Scientist: A phenylalanine in a loop, flanked by histidines and methionines, marks this site on the PTS sugar transporter subunit IIA of Streptococcus uberis. The binder is a nanobody, numbered sequentially like the target.

Target: MNLIKNIFSRNVETSKNKDFDIVSPIDGEILPLEFIHDDMFSKQLMGKTLAIKTIENKKVVVCSPVNGKLTTIFPSGHAFGITTDDGVETLVHIGINTVESEGEGFKILKKEYNRNIYIGEPIVEVNIEYLSQFYDLTIFVIVTNSNGKEINFKSPSFIKKEQSLLD

Starting nanobody: QVQLAESGGGLVQPGGSLRLSCSASGGIFDFFAEGWYRQAPGKQRELVASIKLLFRERTNYADSVKGRFTISRDNVEKRVYLEMNNLKPEDTAVYYCNAITDGRQYWGQGTQVTVSS

Predicted complex (target, then binder):
Amino acid sequence: MNLIKNIFSRNVETSKNKDFDIVSPIDGEILPLEFIHDDMFSKQLMGKTLAIKTIENKKVVVCSPVNGKLTTIFPSGHAFGITTDDGVETLVHIGINTVESEGEGFKILKKEYNRNIYIGEPIVEVNIEYLSQFYDLTIFVIVTNSNGKEINFKSPSFIKKEQSLLD
Amino acid sequence: QVQLAESGGGLVQPGGSLRLSCSASGGIFDFFAEGWYRQAPGKQRELVASIKLLFRERTNYADSVKGRFTISRDNVEKRVYLEMNNLKPEDTAVYYCNAITDGRQYWGQGTQVTVSS
Repeated sequence: MNLIKNIFSRNVETSKNKDFDIVSPIDGEILPLEFIHDDMFSKQLMGKTLAIKTIENKKVVVCSPVNGKLTTIFPSGHAFGITTDDGVETLVHIGINTVESEGEGFKILKKEYNRNIYIGEPIVEVNIEYLSQFYDLTIFVIVTNSNGKEINFKSPSFIKKEQSLLD
Repeated sequence: QVQLAESGGGLVQPGGSLRLSCSASGGIFDFFAEGWYRQAPGKQRELVASIKLLFRERTNYADSVKGRFTISRDNVEKRVYLEMNNLKPEDTAVYYCNAITDGRQYWGQGTQVTVSS
């Protein structure tokens, strides 16, 4: 087999991610939903839901789980939504009741409506050390509109940022 | 604390029209969804119409009201409306405004709609 490697060659891929995926926005641990003490999340009332507990104790940067457009960002920074090109609507909700902080502990890094967003782009920085004094900071990835796609989330396990959340 | 208040209910003849209004007060809030439910005597509360707000507005209607009822909202006034046309006796119920925010669900106290000759 010829294994010729072109050291200076660049792939002329247009970098379009045409395959659908949802990846972890953080390093953490996927939790069973029955451990979540809030019915809106544990009963998946907004759509198919996966819960991830951060392993960080000071700060975490929450990144986009999908390629798409930033179509929802809350002024408080506790939640944001990205719509894929094929119409899947994905919400990342940071913590339980964290809208009540009124933005304390959140630093919004991307806020332009409808901008292109790629997997792994930083969206919100979270002050875990501060907010954990008041809130459960479990992060939820919620598919609020699957647009006909079947969504099967992984079972509880440790997960790394940008690792696929789908089975 | 968010409070929802309905208005616009009443007595109307079959074929008539009513417009229900729901206002929200009691804090700063961004709703994920708003809707109208109804409950007739001896029946369970059922969804009539909803607007999902979290991404783009998407309306949904119960089959029994499609083409007759229209849900809409005023984003500036924080009101949601239910226009009910061609009313039928089976539309008689207490109508409840519903809103879903960031992990919370809120209900109004209800307004009676009675469709009778």

What holds them together?

Colleague: Models supply every structure and binding effect here, with nothing measured. The nanobody's CDR1 meets target Met46 and Phe74, CDR2 lies on the strands around Glu89 and Leu91, and CDR3 reaches Met40, His78 and His93.

Scientist: The first trial is p.Phe55Asn + p.Gly103Gln + p.Arg104Leu. In CDR2, Phe55 covers target Gly81, Glu89, Thr90, Leu91 and Thr144. In CDR3, Gly103 grazes target Asp38 and Met40, while Arg104 salt-bridges Asp38 and hydrogen-bonds to Asn97.

Colleague: Predicted affinity decreases sharply, and no reliable pose emerges. Losing both a broad nonpolar contact and a charge pair may be responsible. The starting design remains the reference, our best so far.

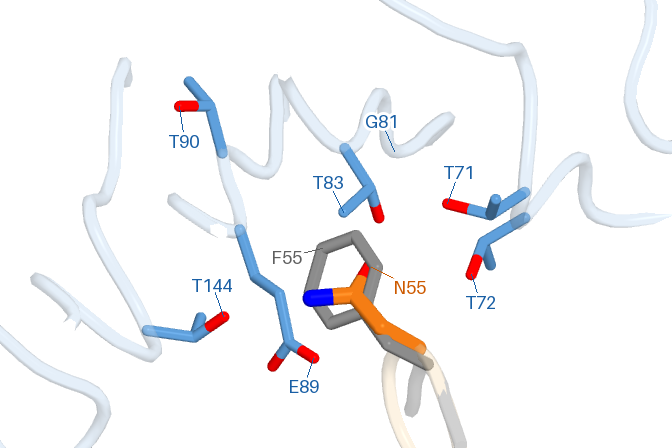
p.Phe55Asn, overlaid on the earlier pose near target Gly81, Glu89 and Thr144, with the old side chain gray, the new orange and target residues blue. Here and below, any dashes link polar atoms that lie close in one sampled model; the discussion ignores those that don't recur across predictions.

Scientist: What about p.Phe29Tyr + p.Arg56Ser? Phe29 in CDR1 has no stable contact, and Arg56 in CDR2 brushes target Glu89.

Colleague: This ranks higher and becomes the reference. Tyr29 has no stable contact yet, but Ser56 hydrogen-bonds to target Glu89. A short hydroxyl side chain may meet that carboxylate more readily than flexible arginine.

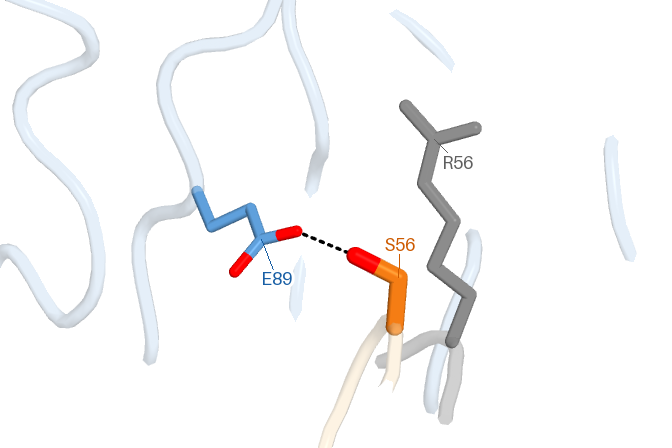
p.Arg56Ser beside target Glu89.

Scientist: Next is p.Phe32His + p.Arg104Asn. Phe32 in CDR1 rests on target Met46 and Phe74; Arg104 now only skims Asn97.

Colleague: The pair is computed to be strongly unfavorable, without a dependable pose. Histidine's polar ring may suit that greasy patch poorly, though Asn104 could also be responsible.

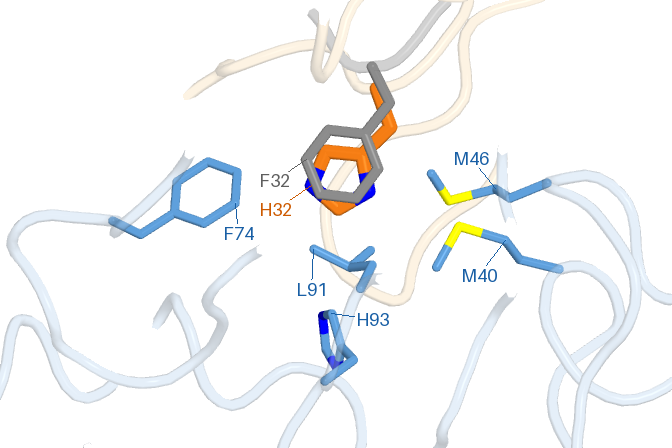
p.Phe32His near target Met46 and Phe74.

Scientist: And p.Asp102Thr + p.Gly103Ser, in CDR3? In this reference, Asp102 leans on target Val99, and Gly103 grazes Asp38, Met40 and Asn97.

Colleague: Predicted affinity increases greatly, so both carry forward. Thr102 packs against target Phe74, hydrogen-bonds to His78 and makes a backbone hydrogen bond to His93; Ser103 touches only lightly. Nanobody Phe32 moves from target Phe74 to Thr144, and nanobody Lys52 gains a salt bridge to Glu89. Threonine's hydroxyl and methyl plausibly suit this mixed polar and nonpolar surface, but the edits share the credit.

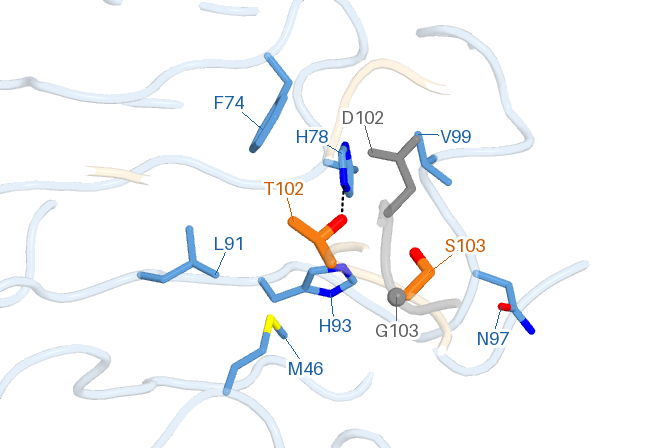
p.Asp102Thr + p.Gly103Ser among target Phe74, His78, His93 and Asn97.

Scientist: Then p.Phe32Ser + p.Phe55Trp + p.Thr102Ser? Phe32 touches target Met46 and Thr144, Phe55 covers the strands, and Thr102 has the contacts you just described.

Colleague: It ranks far lower, and the pose is uncertain. Both serines give up nonpolar surface, and tryptophan may crowd the strands.

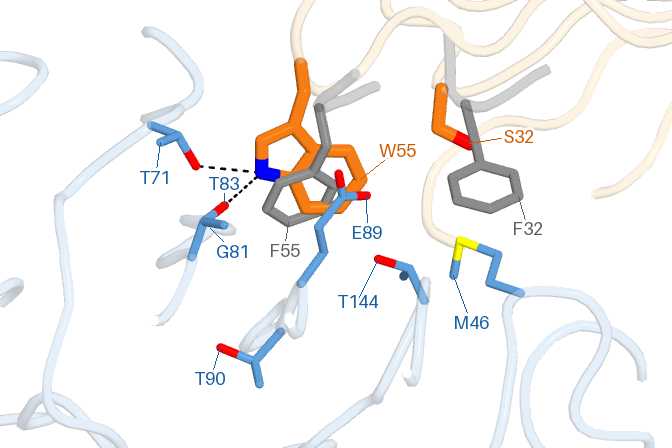
p.Phe55Trp + p.Phe32Ser near target Met46, Glu89 and Thr144.

Scientist: Consider p.Ile28Thr + p.Leu54Val + p.Phe55Met. Ile28 in CDR1 has no lasting contact, Leu54 in CDR2 touches target Thr72, Phe74 and Leu91, and Phe55 lies on the strands.

Colleague: These are computed to be favorable and join the reference. Thr28 stays free, Val54 keeps only target Phe74, and Met55 preserves phenylalanine's contacts. Nanobody Thr102 also packs against target His93. Flexible methionine may conform better to the strands, though its share is not isolated.

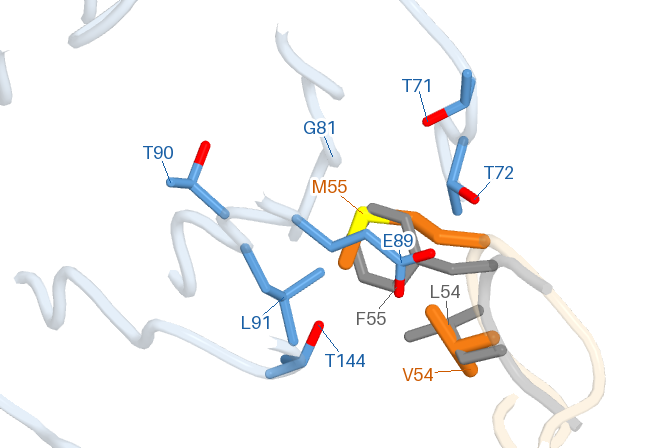
p.Phe55Met + p.Leu54Val near target Thr72, Glu89, Leu91 and Thr144.

Scientist: How does p.Val54Ser + p.Arg104Leu fare? Val54 sits on target Phe74, and Arg104 brushes Met40.

Colleague: Predicted affinity decreases steeply, with no trustworthy pose. Serine probably offers the target's ring too little nonpolar surface, and replacing Arg104 may cost something too.

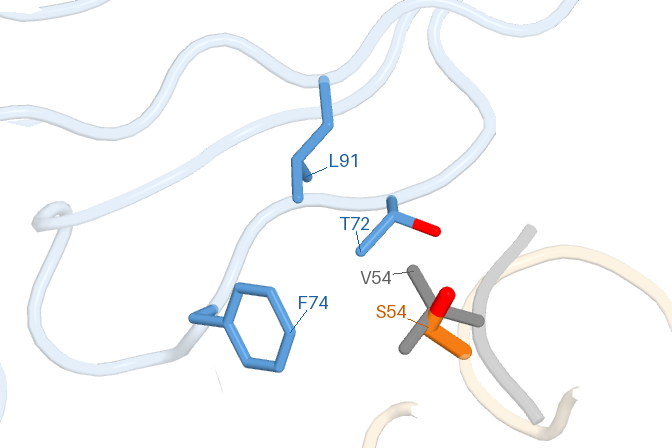
p.Val54Ser, overlaid on the earlier pose near target Thr72, Phe74 and Leu91.

Scientist: And p.Val54Ile + p.Ser56Arg + p.Arg104Gln? Val54 and Arg104 start from those same contacts, while Ser56 hydrogen-bonds to target Glu89.

Colleague: That ranks much lower. Ile54 still meets target Phe74 and Gln104 still brushes Met40, but Arg56 loses the hydrogen bond, and nanobody Met55 leaves target Leu91. This fits a preference for serine at 56 without proving it.

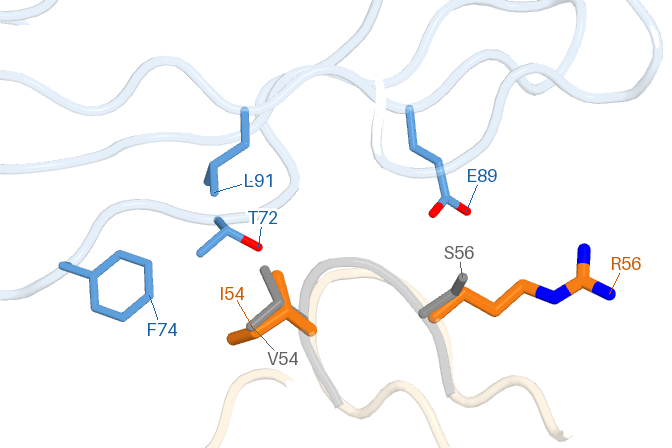
p.Val54Ile + p.Ser56Arg near target Phe74, Glu89 and Leu91.

Scientist: Take p.Arg58Glu + p.Ser103Gly. Arg58 in CDR2 rests against target Asn145; Ser103 lightly touches Asp38, Met40, Asn97 and Val99.

Colleague: They are computed to be highly unfavorable. Glu58 loses contact, and although Gly103 makes a backbone hydrogen bond to target Asp38, the pose shifts. Nanobody Phe32 and Met55 leave target Thr144, and nanobody Thr102 leaves Met46. New contacts with target Phe74 and Ile82 apparently cannot compensate.

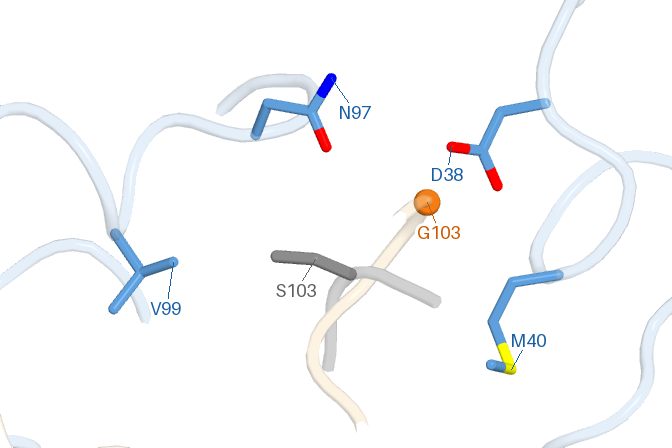
p.Ser103Gly near target Asp38, Met40 and Asn97.

Scientist: What of p.Ile100Phe + p.Ser103Lys + p.Gln105Glu, all in CDR3? Ile100 contacts target Met40, Ser103 has those light touches, and Gln105 contacts target Leu45.

Colleague: Predicted affinity decreases markedly. Phe100 keeps target Met40, Lys103 reaches Asn97, and Glu105 loses Leu45. The pose moves, shedding the same Thr144 and Met46 contacts, perhaps because bulkier side chains displace the loop.

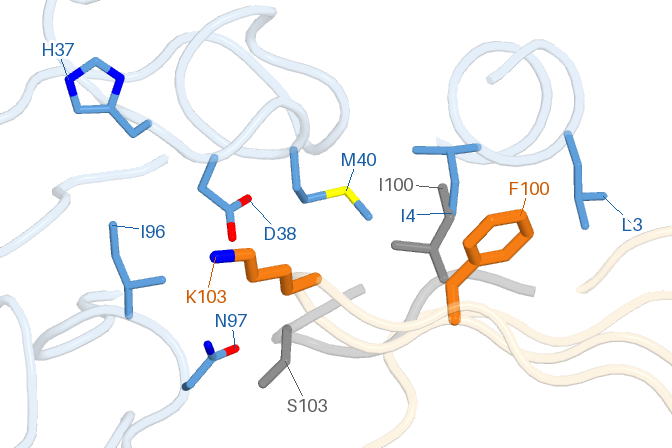
p.Ser103Lys + p.Ile100Phe near target Asp38, Met40 and Asn97.

Scientist: How about p.Asp30Glu + p.Ser56Glu? Asp30 in CDR1 now lies against target Phe74 and Val99, and Ser56 bonds to Glu89.

Colleague: The variant ranks lower. Glu30 only skims target Phe74, and Glu56 puts a negative charge beside target Glu89, likely trading a hydrogen bond for repulsion.

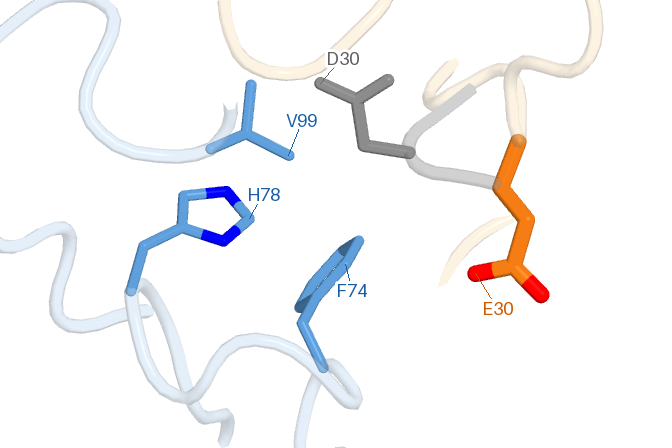
p.Asp30Glu near target Phe74, His78 and Val99.

Scientist: Now p.Phe32Leu + p.Arg58Asn + p.Thr101Ser. Phe32 touches target Met46 and Thr144, Arg58 touches Asn145, and Thr101 in CDR3 grazes Met40 and Met46.

Colleague: This is computed to be very unfavorable, and no convincing pose forms. Leucine may not substitute for the ring, but the other edits cloud that inference.

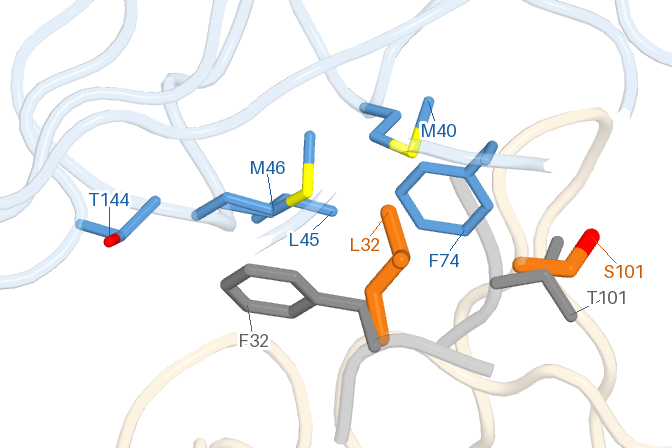
p.Phe32Leu + p.Thr101Ser near target Met40, Met46 and Thr144.

Scientist: And p.Tyr29Asn + p.Phe32Asp? Phe32 starts as before. In the current reference, Tyr29 packs against target Phe74, Pro75 and Val99 and hydrogen-bonds to Ser76, including its backbone.

Colleague: Predicted affinity decreases heavily, leaving no credible pose. Removing both rings and putting a charge by target Met46 probably undermines CDR1's hold.

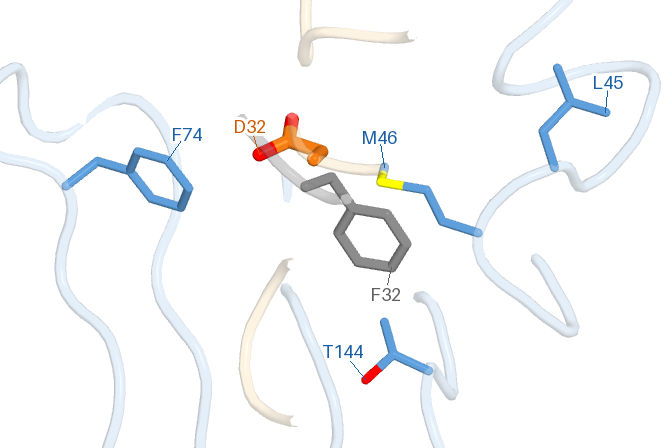
p.Phe32Asp near target Leu45, Met46 and Phe74.

Scientist: What happens with p.Thr28Gly + p.Ser103Asn? Thr28 has no steady partner, and Ser103 skims the target around Asn97.

Colleague: It ranks far lower. Gly28 stays free, while Asn103 touches target Asn97 and hydrogen-bonds to Glu100. Yet those Thr144 and Met46 contacts disappear again, so the new bond may come at the expense of the wider fit.

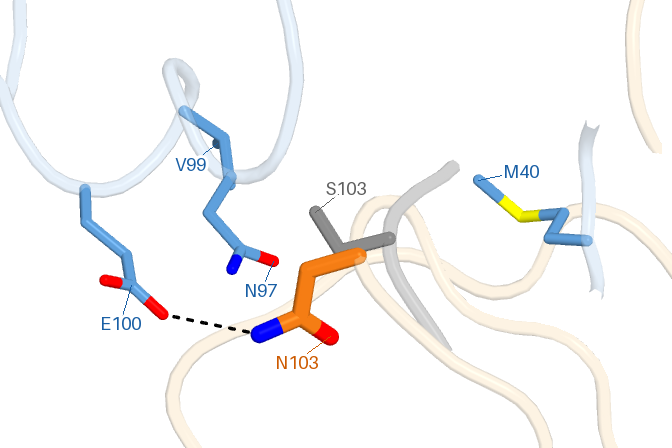
p.Ser103Asn near target Asn97, Val99 and Glu100.

Scientist: Then p.Tyr29Phe + p.Phe32Tyr + p.Met55Tyr? Tyr29 bonds to target Ser76, Phe32 touches Met46 and Thr144, and Met55 covers the strands.

Colleague: The set is computed to be strongly unfavorable. Tyr32 hydrogen-bonds to target Thr144, Tyr55 makes backbone-involving hydrogen bonds with Thr72 and Thr90, and nanobody Arg104 regains target Asp38. However, Phe29 merely grazes target Phe74, nanobody Ser56 releases Glu89, and contacts with target Met46 are lost. Tyr29's hydroxyl may help anchor its ring.

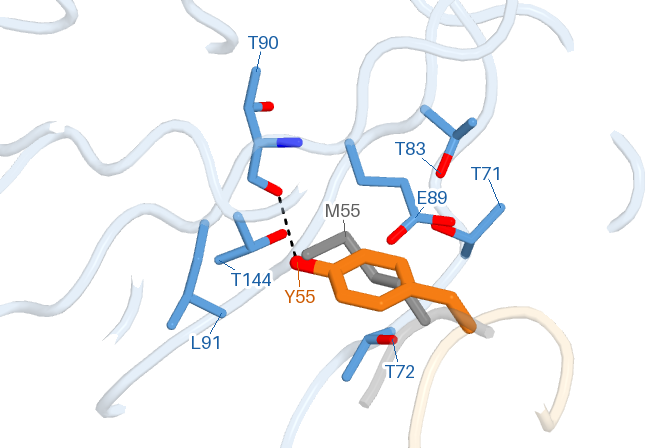
p.Met55Tyr near target Thr72, Glu89 and Thr90.

Scientist: And p.Asp30Thr + p.Phe32Trp + p.Thr102Ser? Asp30 touches target Phe74 and Val99, Phe32 touches Met46 and Thr144, and Thr102 engages Met46, Phe74, His78 and His93.

Colleague: Predicted affinity decreases. Trp32 spreads across target Met40, Met46, Phe74, Leu91 and His93, but Thr30 loses contact and Ser102 keeps only glancing ones. Threonine's methyl may help position its hydroxyl.

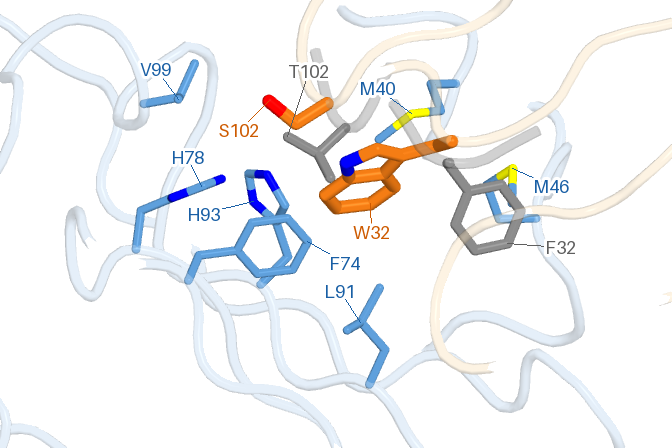
p.Phe32Trp + p.Thr102Ser among target Met46, Phe74, His78 and His93.

Scientist: Which design is best overall?

Colleague: The reference from the sixth trial, with p.Ile28Thr + p.Phe29Tyr + p.Leu54Val + p.Phe55Met + p.Arg56Ser + p.Asp102Thr + p.Gly103Ser. It ranks far higher than the start, and its interface is confidently predicted.

Final nanobody: QVQLAESGGGLVQPGGSLRLSCSASGGTYDFFAEGWYRQAPGKQRELVASIKLVMSERTNYADSVKGRFTISRDNVEKRVYLEMNNLKPEDTAVYYCNAITTSRQYWGQGTQVTVSS

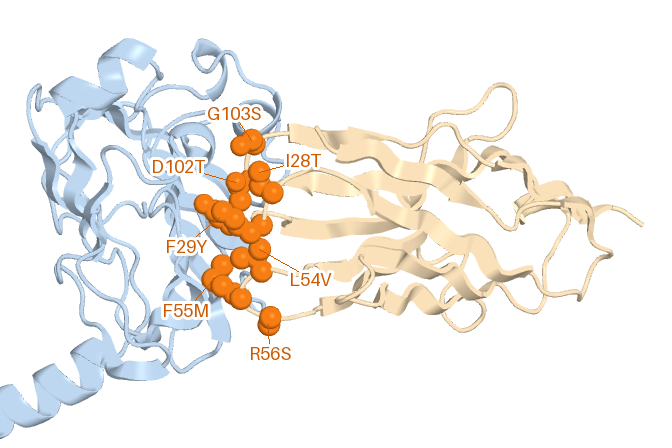
The final complex, with the target pale blue, the nanobody pale orange and side chains differing from the start as orange spheres.

Scientist: So what does this target want?

Colleague: The predictions favor surrounding target Phe74 with nanobody Tyr29, Asp30, Val54 and Thr102, with the tyrosine's hydroxyl near target Ser76 and the threonine's near His78. They favor nonpolar side chains on the target's methionines, nanobody Phe32 on Met46 and Ile100 on Met40, and flexible Met55 across the strands. Target Glu89 suits nanobody Ser56 and Lys52, and serine is preferred at nanobody position 103.

They disfavor small or polar residues at nanobody positions 32, 54 and 55, an acid at 56, bulk at 103 and replacing Arg104, though its sparse contacts do not explain why. Because the edits come in groups, each individual preference remains an inference.